The target is a flavin reductase from Sphingomonadaceae.

Target sequence: METPFITDEPLLDEAFKQAMRRLATTVTIITTRGADSLPLGMTATAVTSLSAAPPSLLACVNRSTSIHAHLATGTDFCVNLLSEQHHELSSAFGGKVAPAERFGLGGWDLQHLPYLKDAQVNFACTVDGLFEYGTHTIVIGRIHGIRMPGRFAPLLYGDGRFLSTGSQG

Starting binder: GGGGIDDLDEDERDEFIAAQAAEIVKAILQNPDESDEEILEETREYLEKRFDEKDVDEIMKLAREFLAWLRRREAKQ

The two are predicted to dock like this:
């Protein structure tokens, strides 16, 4: 029994949408400080490593988000990889909770660069470059600090829902 | 036709294309002893088996543009 490739354009557009939902991805929250030193944060999934020399990552950030306007070259930001227990935090920073109320949820250190104290990993970065594509900007972060405070238990997202690795801690 | 779902999918499509292009550029930067064109051609062949030509063309175009931009930045440092 065979499953043929879908190639007809109207059907392909719909198949593309459904196929993309099957890509599981690590969930993060990107954080920085905005105007008047207010903390800003937004859930992001399009984050990946770029190079080990120098240590760097990139994030694809939607231009419509409030945090986008505050990610200029030279700005510090943190990429906070979420653990499997942070699904509500992910939803809050994804838009379920108003920006002004978000940092009341979760265990944040807000003294300097905002970061999530119980994240899987925190990457402290400086914006090193910005490259625009369509509705998004590819933000390059030069990594200057890393925290890994817990065991490996990442929050994943795929097929319209949160997933986990099944690891117990 | 596709109504509001199609409008929302344009943001998701742009994000996917950008993420795929970024993965290609990462592979090139992490394999400096391999030919850029060899990596690009192998990746194109892989993507053509999974996605339509229009999307693959856009991914490959963006990967080349992003790589060139990165290298121009590095040449000035």
């Amino acid at each position: 029994m065979e499953t043929p490739f879908i190639t007809d354009e109207p059907l392909l557009d719909e198949a593309f949408k459904q196929a993309m939902r099957r890509l599981a991805t690590t969930v993060t929250i990107i954080t920085t400080r905005g105007a008047d030193s207010l903390p800003l944060g937004m859930t992001a999934t399009a984050v990946t490593s770029l190079s080990a020399a120098p240590p760097s990552l990139l994030a694809c950030v939607n231009r419509s988000t409030s945090i986008h306007a505050h990610l200029a070259t030279g700005t510090d930001f943190c990429v906070n990889l979420l653990s499997e227990q942070h699904h509500e935090l992910s939803s809050a920073f994804g838009g379920k909770v108003a920006p002004a109320e978000r940092f009341g949820l979760g265990g944040w250190d807000l003294q300097h660069l905002p970061y999530l104290k119980d994240a899987q990993v925190n990457f402290a970065c400086t914006v090193d470059g910005l490259f625009e594509y369509g509705t998004h900007t590819i933000v390059i972060g030069r990594i200057h600090g890393i925290r890994m405070p817990g065991r490996f238990a990442p929050l994943l997202y795929g097929d319209g829902r949160f997933l986990s690795t099944g690891s117990q801690g | 036709g596709g109504g509001g779902i199609d409008d929302l999918d344009e943001d998701e499509r742009d994000e996917f294309i950008a993420a795929q292009a970024a993965e290609i550029v990462k592979a090139i930067l992490q394999n400096p002893d391999e030919s850029d064109e060899e990596i690009l051609e192998e990746t194109r062949e892989y993507l053509e088996k999974r996605f339509d030509e229009k999307d693959v063309d856009e991914i490959m175009k963006l990967a080349r543009e992003f790589l060139a931009w990165l290298r121009r930045r590095e040449a000035k440092q």

All structures and effects described here were computed, and none was measured experimentally.

The first trial, K26L+E58K, made the modelled interaction much weaker. Binder Lys26 had hydrogen-bonded to target Thr48 and Ser49, and binder Glu58 to target Tyr133. Leucine cannot form such bonds and lysine reverses the charge at 58, so either could have hurt. No reliable pose emerged, and the starting design remained the template.

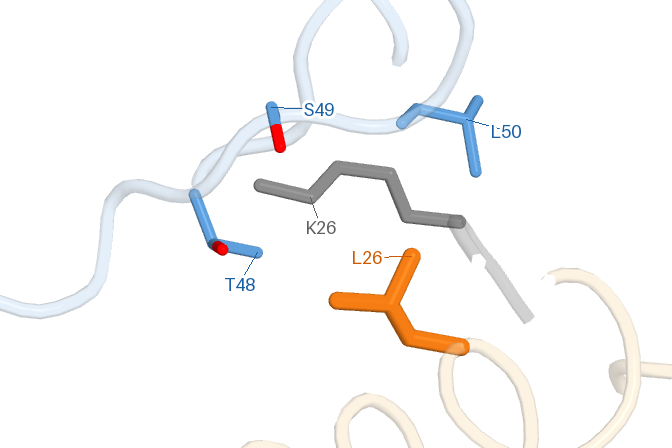
K26L beside target Thr48, Ser49 and Leu50, with the old side chain gray, the new one orange and the target's residues blue. Each close-up shows one of several predicted models, with close polar atoms joined by dashes; some don't hold up in repeat predictions, and the text doesn't count them.

E15D+F16I+L62W was also strongly disfavored by the calculation. Binder Glu15 had hydrogen-bonded to target His136, the binder's Phe16 had rested against the target's Phe16, Met20 and Leu23, and binder Leu62 against target Phe131 and Tyr133. Shorter reach at 15 and 16 or crowding at 62 might be responsible, but the pose was too uncertain to tell.

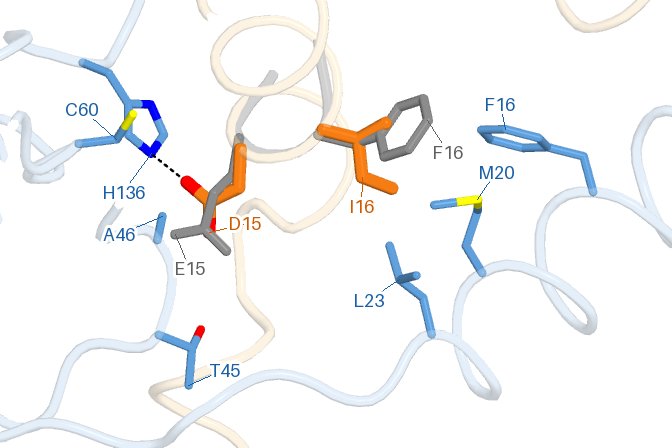
E15D and F16I with target Phe16, Met20, Leu23, Ala46 and His136.

D52V+L62V was predicted to bind better and became the template. Binder residue 52, in a loop, gave up its contact with target Leu12, while Val62, in the third helix, stayed against target Tyr133 but lost Phe131. The contacts do not explain the gain.

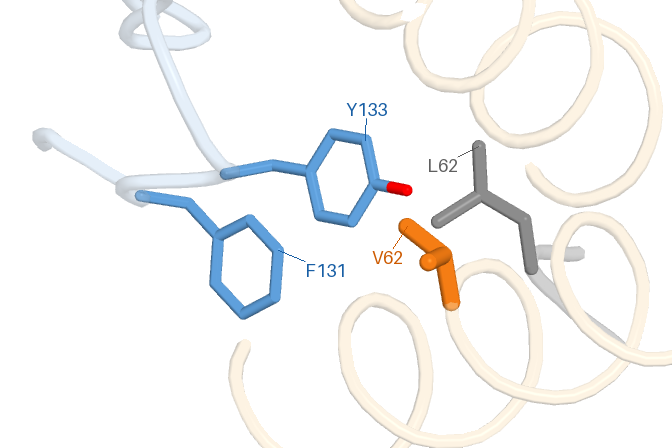
L62V beside target Phe131 and Tyr133.

With A22W+E23N, the modelled interaction got weaker. Binder Ala22, in the first helix, had touched only target Leu58, whereas tryptophan spread from Ala46 and Thr48 to Cys60 and Ile138. However, the shorter Asn23 lost glutamate's hydrogen bond to target Thr48, and binder Glu15 lost its bond to target His136. The added surface apparently did not compensate.

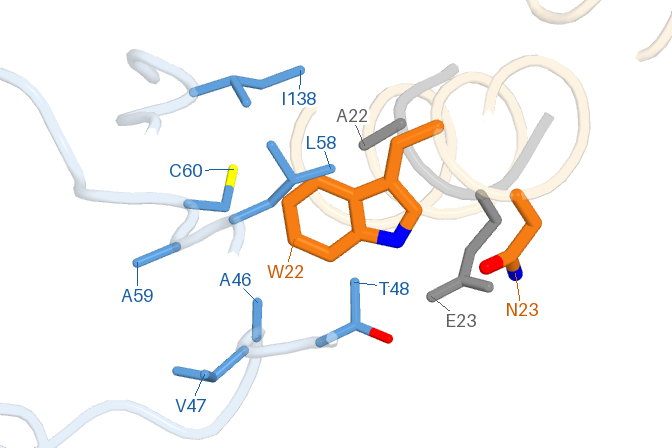
A22W and E23N with target Ala46, Thr48, Leu58, Cys60 and Ile138.

G4S+E10Y+E23L was predicted to bind more weakly. Binder residue 4 had no lasting target contact in either form. Glu10 had lain against target Thr135, but tyrosine met target Arg21 and Tyr157 in a shifted pose. Leu23 only grazed target Thr48, and binder Asp11 and Glu15 lost their hydrogen bonds, suggesting that the first helix had been unseated.

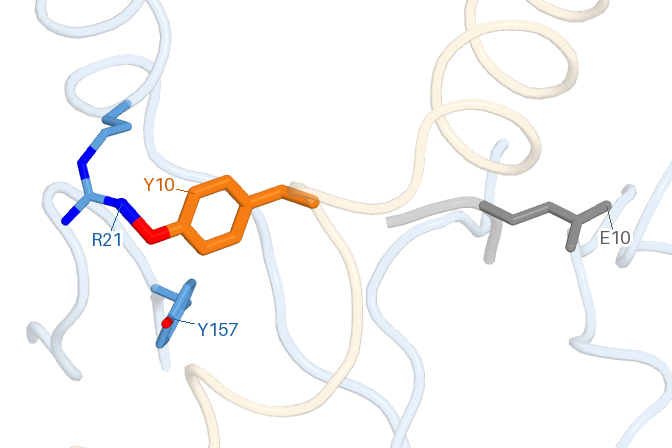
E10Y near target Arg21 and Tyr157, with the old binder laid onto the new pose.

The calculation heavily disfavored D14L+I17Y+E65M, which yielded no dependable pose. Binder Asp14 had hydrogen-bonded to target Thr135, including its backbone, something a leucine side chain cannot do. Binder Ile17 had leaned on target Tyr133, and Glu65 had just brushed target Phe131. Losing the aspartate is a plausible cause, though it was not isolated.

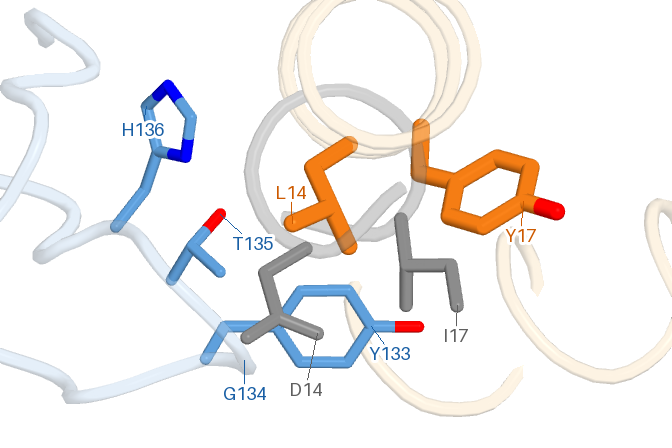
D14L and I17Y beside target Tyr133, Gly134, Thr135 and His136.

A19M+W69F+Q77H was predicted to bind much more tightly and was carried forward. Binder Ala19 had hardly reached target Cys60, whereas methionine lay across Ala46, Thr48, Leu58 and Cys60. Binder Phe69 kept tryptophan's contacts with target Gly129, Leu130 and Phe131 but not Ile140, and the terminal residue 77 still had no stable partner. A flexible, nonpolar chain filling space around target Leu58 is the likeliest explanation, although the three replacements share the result.

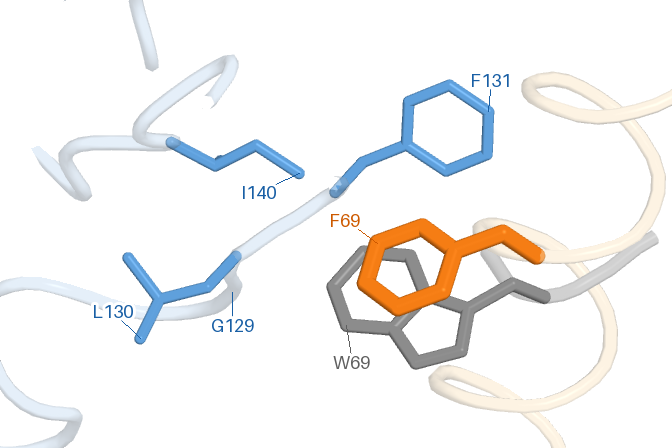
W69F against target Gly129, Leu130, Phe131 and Ile140.

M19Q+E65W was computed to be highly unfavorable. Glutamine put a polar amide where binder Met19 had covered a largely nonpolar patch, and tryptophan added bulk where binder Glu65 now met target Phe131. Either might have disrupted the fit, and the binder could not be placed with confidence.

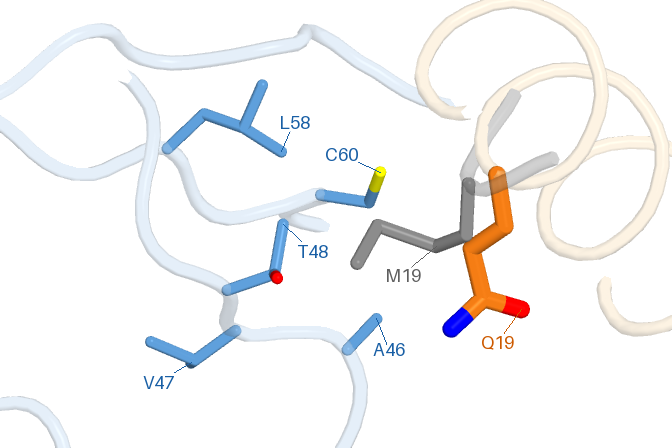
M19Q with target Ala46, Val47, Thr48, Leu58 and Cys60.

For E65Q+F66Y, the prediction was far worse binding. Binder Gln65 still touched target Phe131. Binder Phe66 had sat among target Leu58, Phe131, Ile138 and Ile140, and tyrosine kept all but Ile140. Its hydroxyl may be poorly accommodated in such greasy surroundings, though the charge removed at 65 could also matter.

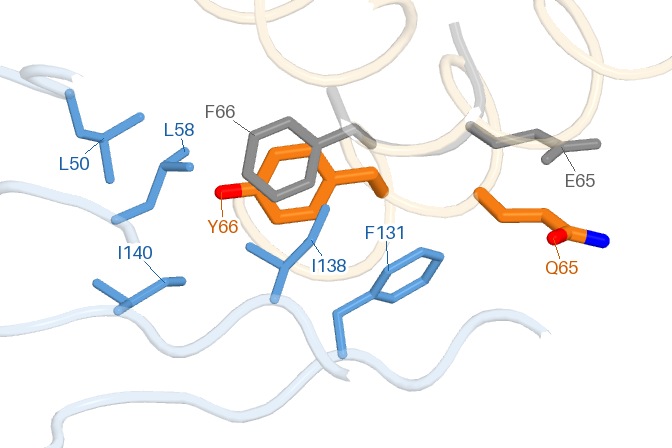
F66Y and E65Q with target Leu58, Phe131, Ile138 and Ile140.

E12Q+E15N+F16L weakened the modelled interaction. Binder residue 12 made no persistent contact before or after. Asn15 kept target His136 but lost Ala46, and the binder's Leu16 kept the target's Phe16 but lost Met20. Both smaller side chains covered less of the target, which probably accounts for the decline.

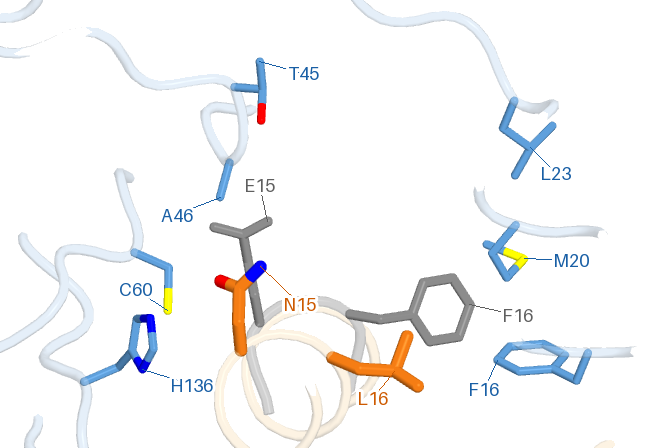
E15N and F16L with target Phe16, Met20, Ala46 and His136.

D11H+A22L was predicted to bind much more weakly. Binder His11 still touched target Thr135 but lacked aspartate's hydrogen bonds to it and to Asn62. Binder Leu22 added target Ile138 to its Leu58 contact, while nearby Met19 came away from target Leu58 and Cys60. The larger residue at 22 may have crowded out the methionine.

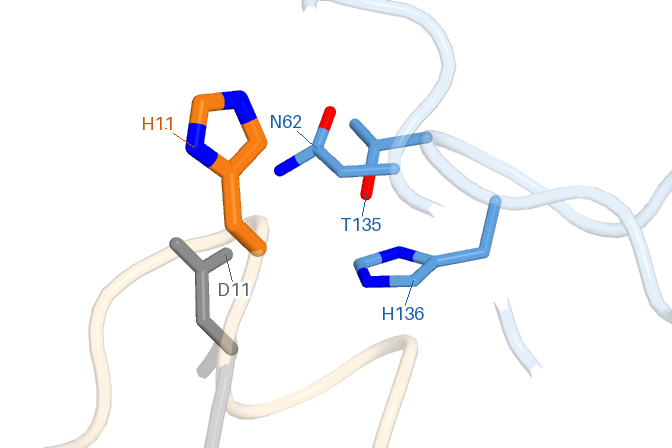
D11H near target Asn62, Thr135 and His136.

D11G+R73L was favored by the calculation and became the template. Glycine also gave up the bonds of binder Asp11, so they were evidently dispensable here. Binder Arg73 had formed a salt bridge and a backbone hydrogen bond with target Asp128, whereas leucine simply nestled against Asp128 and Gly129. Binder His77 now hydrogen-bonded to target Asp128 and Arg142, which may have more than repaid the losses.

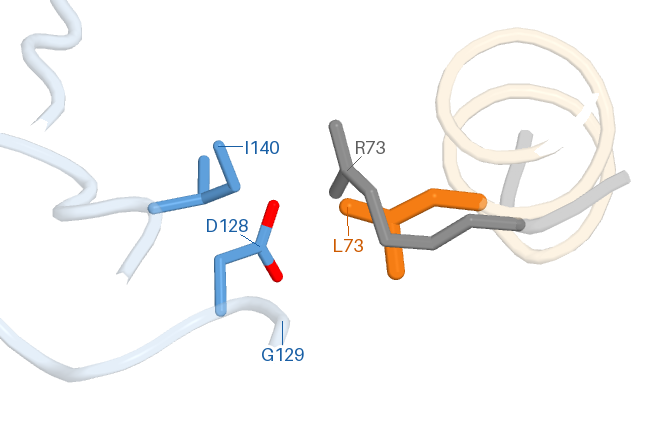
R73L beside target Asp128, Gly129 and Ile140.

After E10Y+F66W, the modelled interaction was far weaker, with no trustworthy pose. Binder Glu10 had touched target Thr135, and Phe66 had occupied the hydrophobic patch around target Ile138 and Ile140. Tryptophan may be too large there, but E10Y had already appeared in a disfavored trial and could share the blame.

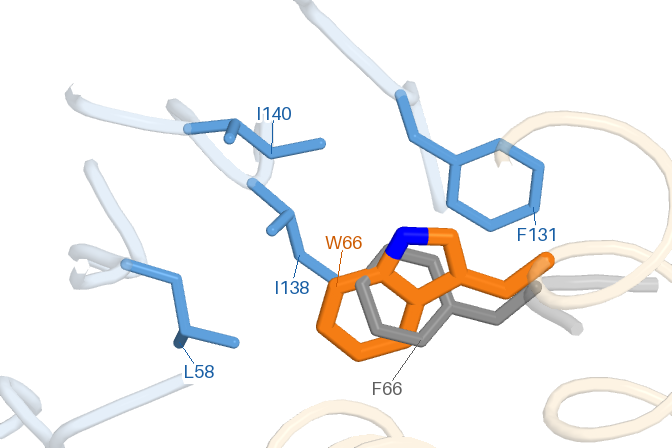
F66W among target Leu58, Phe131, Ile138 and Ile140.

E65V+L73T was predicted to bind far worse. Binder Val65 retained the contact with target Phe131, but the shorter Thr73 no longer reached target Asp128 or Gly129, and binder His77 lost both hydrogen bonds. Leucine may help seat the end of this helix, and both new residues are beta-branched, which generally suits helices poorly.

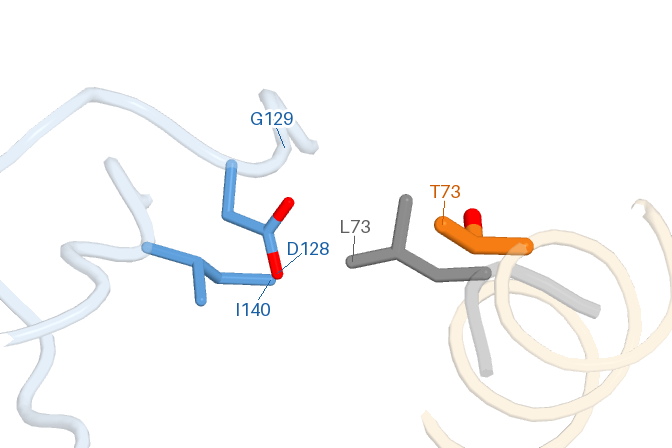
L73T near target Asp128, Gly129 and Ile140.

The calculation strongly disfavored D14S+F69M. Binder Ser14 preserved the hydrogen bonds to target Thr135 and added contacts with Gly134 and His136. Binder Met69 touched target Phe131 and Ile140 but left Gly129 and Leu130, which phenylalanine had covered. Binder Leu73 lost its contacts too, and His77 its bond to target Asp128, pointing to a loosened helix end as the likelier problem.

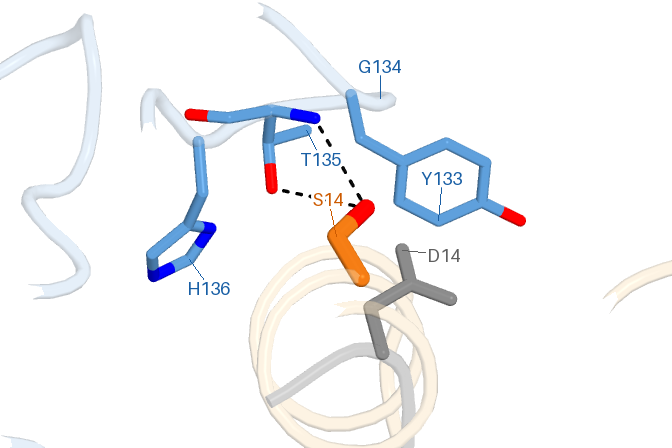
D14S beside target Tyr133, Gly134, Thr135 and His136.

The best design overall came from the twelfth trial and carried D11G+A19M+D52V+L62V+W69F+R73L+Q77H. It had a confidently modelled interface and was predicted to bind much better than the starting binder.

Final binder: GGGGIDDLDEGERDEFIAMQAAEIVKAILQNPDESDEEILEETREYLEKRFVEKDVDEIMKVAREFLAFLRRLEAKH

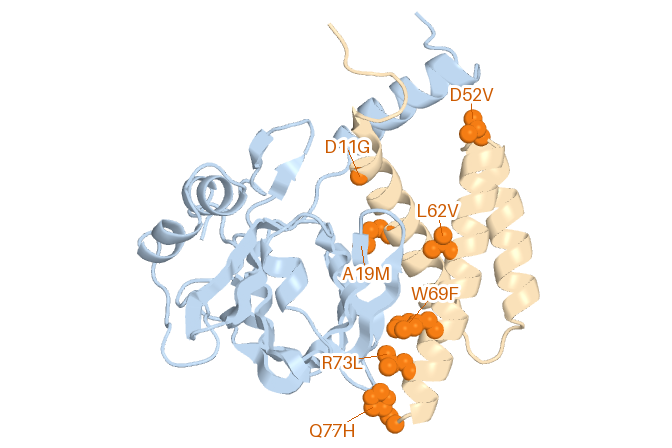
The whole final complex, with the target pale blue, the binder pale orange and side chains that differ from the start as orange spheres.

The predictions favor a binder whose first and third helices cover the target's hydrophobic strand surface around Leu58, Phe131, Ile138 and Ile140. That means flexible, nonpolar Met19 beside a small Ala22, phenylalanines at 66 and 69, and compact Val62, with binder Phe16 covering target Phe16 and Met20. At the edges, they favor hydrogen bonds from binder Asp14 to target Thr135, from Glu23 and Lys26 to the Thr48 and Ser49 region, and from Glu58 to Tyr133. Binder Leu73 and His77 suit the region around target Asp128, where a salt bridge was not required.

Since replacements always came in groups, the cautions are inferences. The calculations argue against enlarging binder residues 22 or 66, putting polar groups at 19 or 66, shrinking 15, 16 or 73, giving up the aromatic ring at 69, and swapping the hydrogen-bonding residues at 14, 23 or 26 for leucine.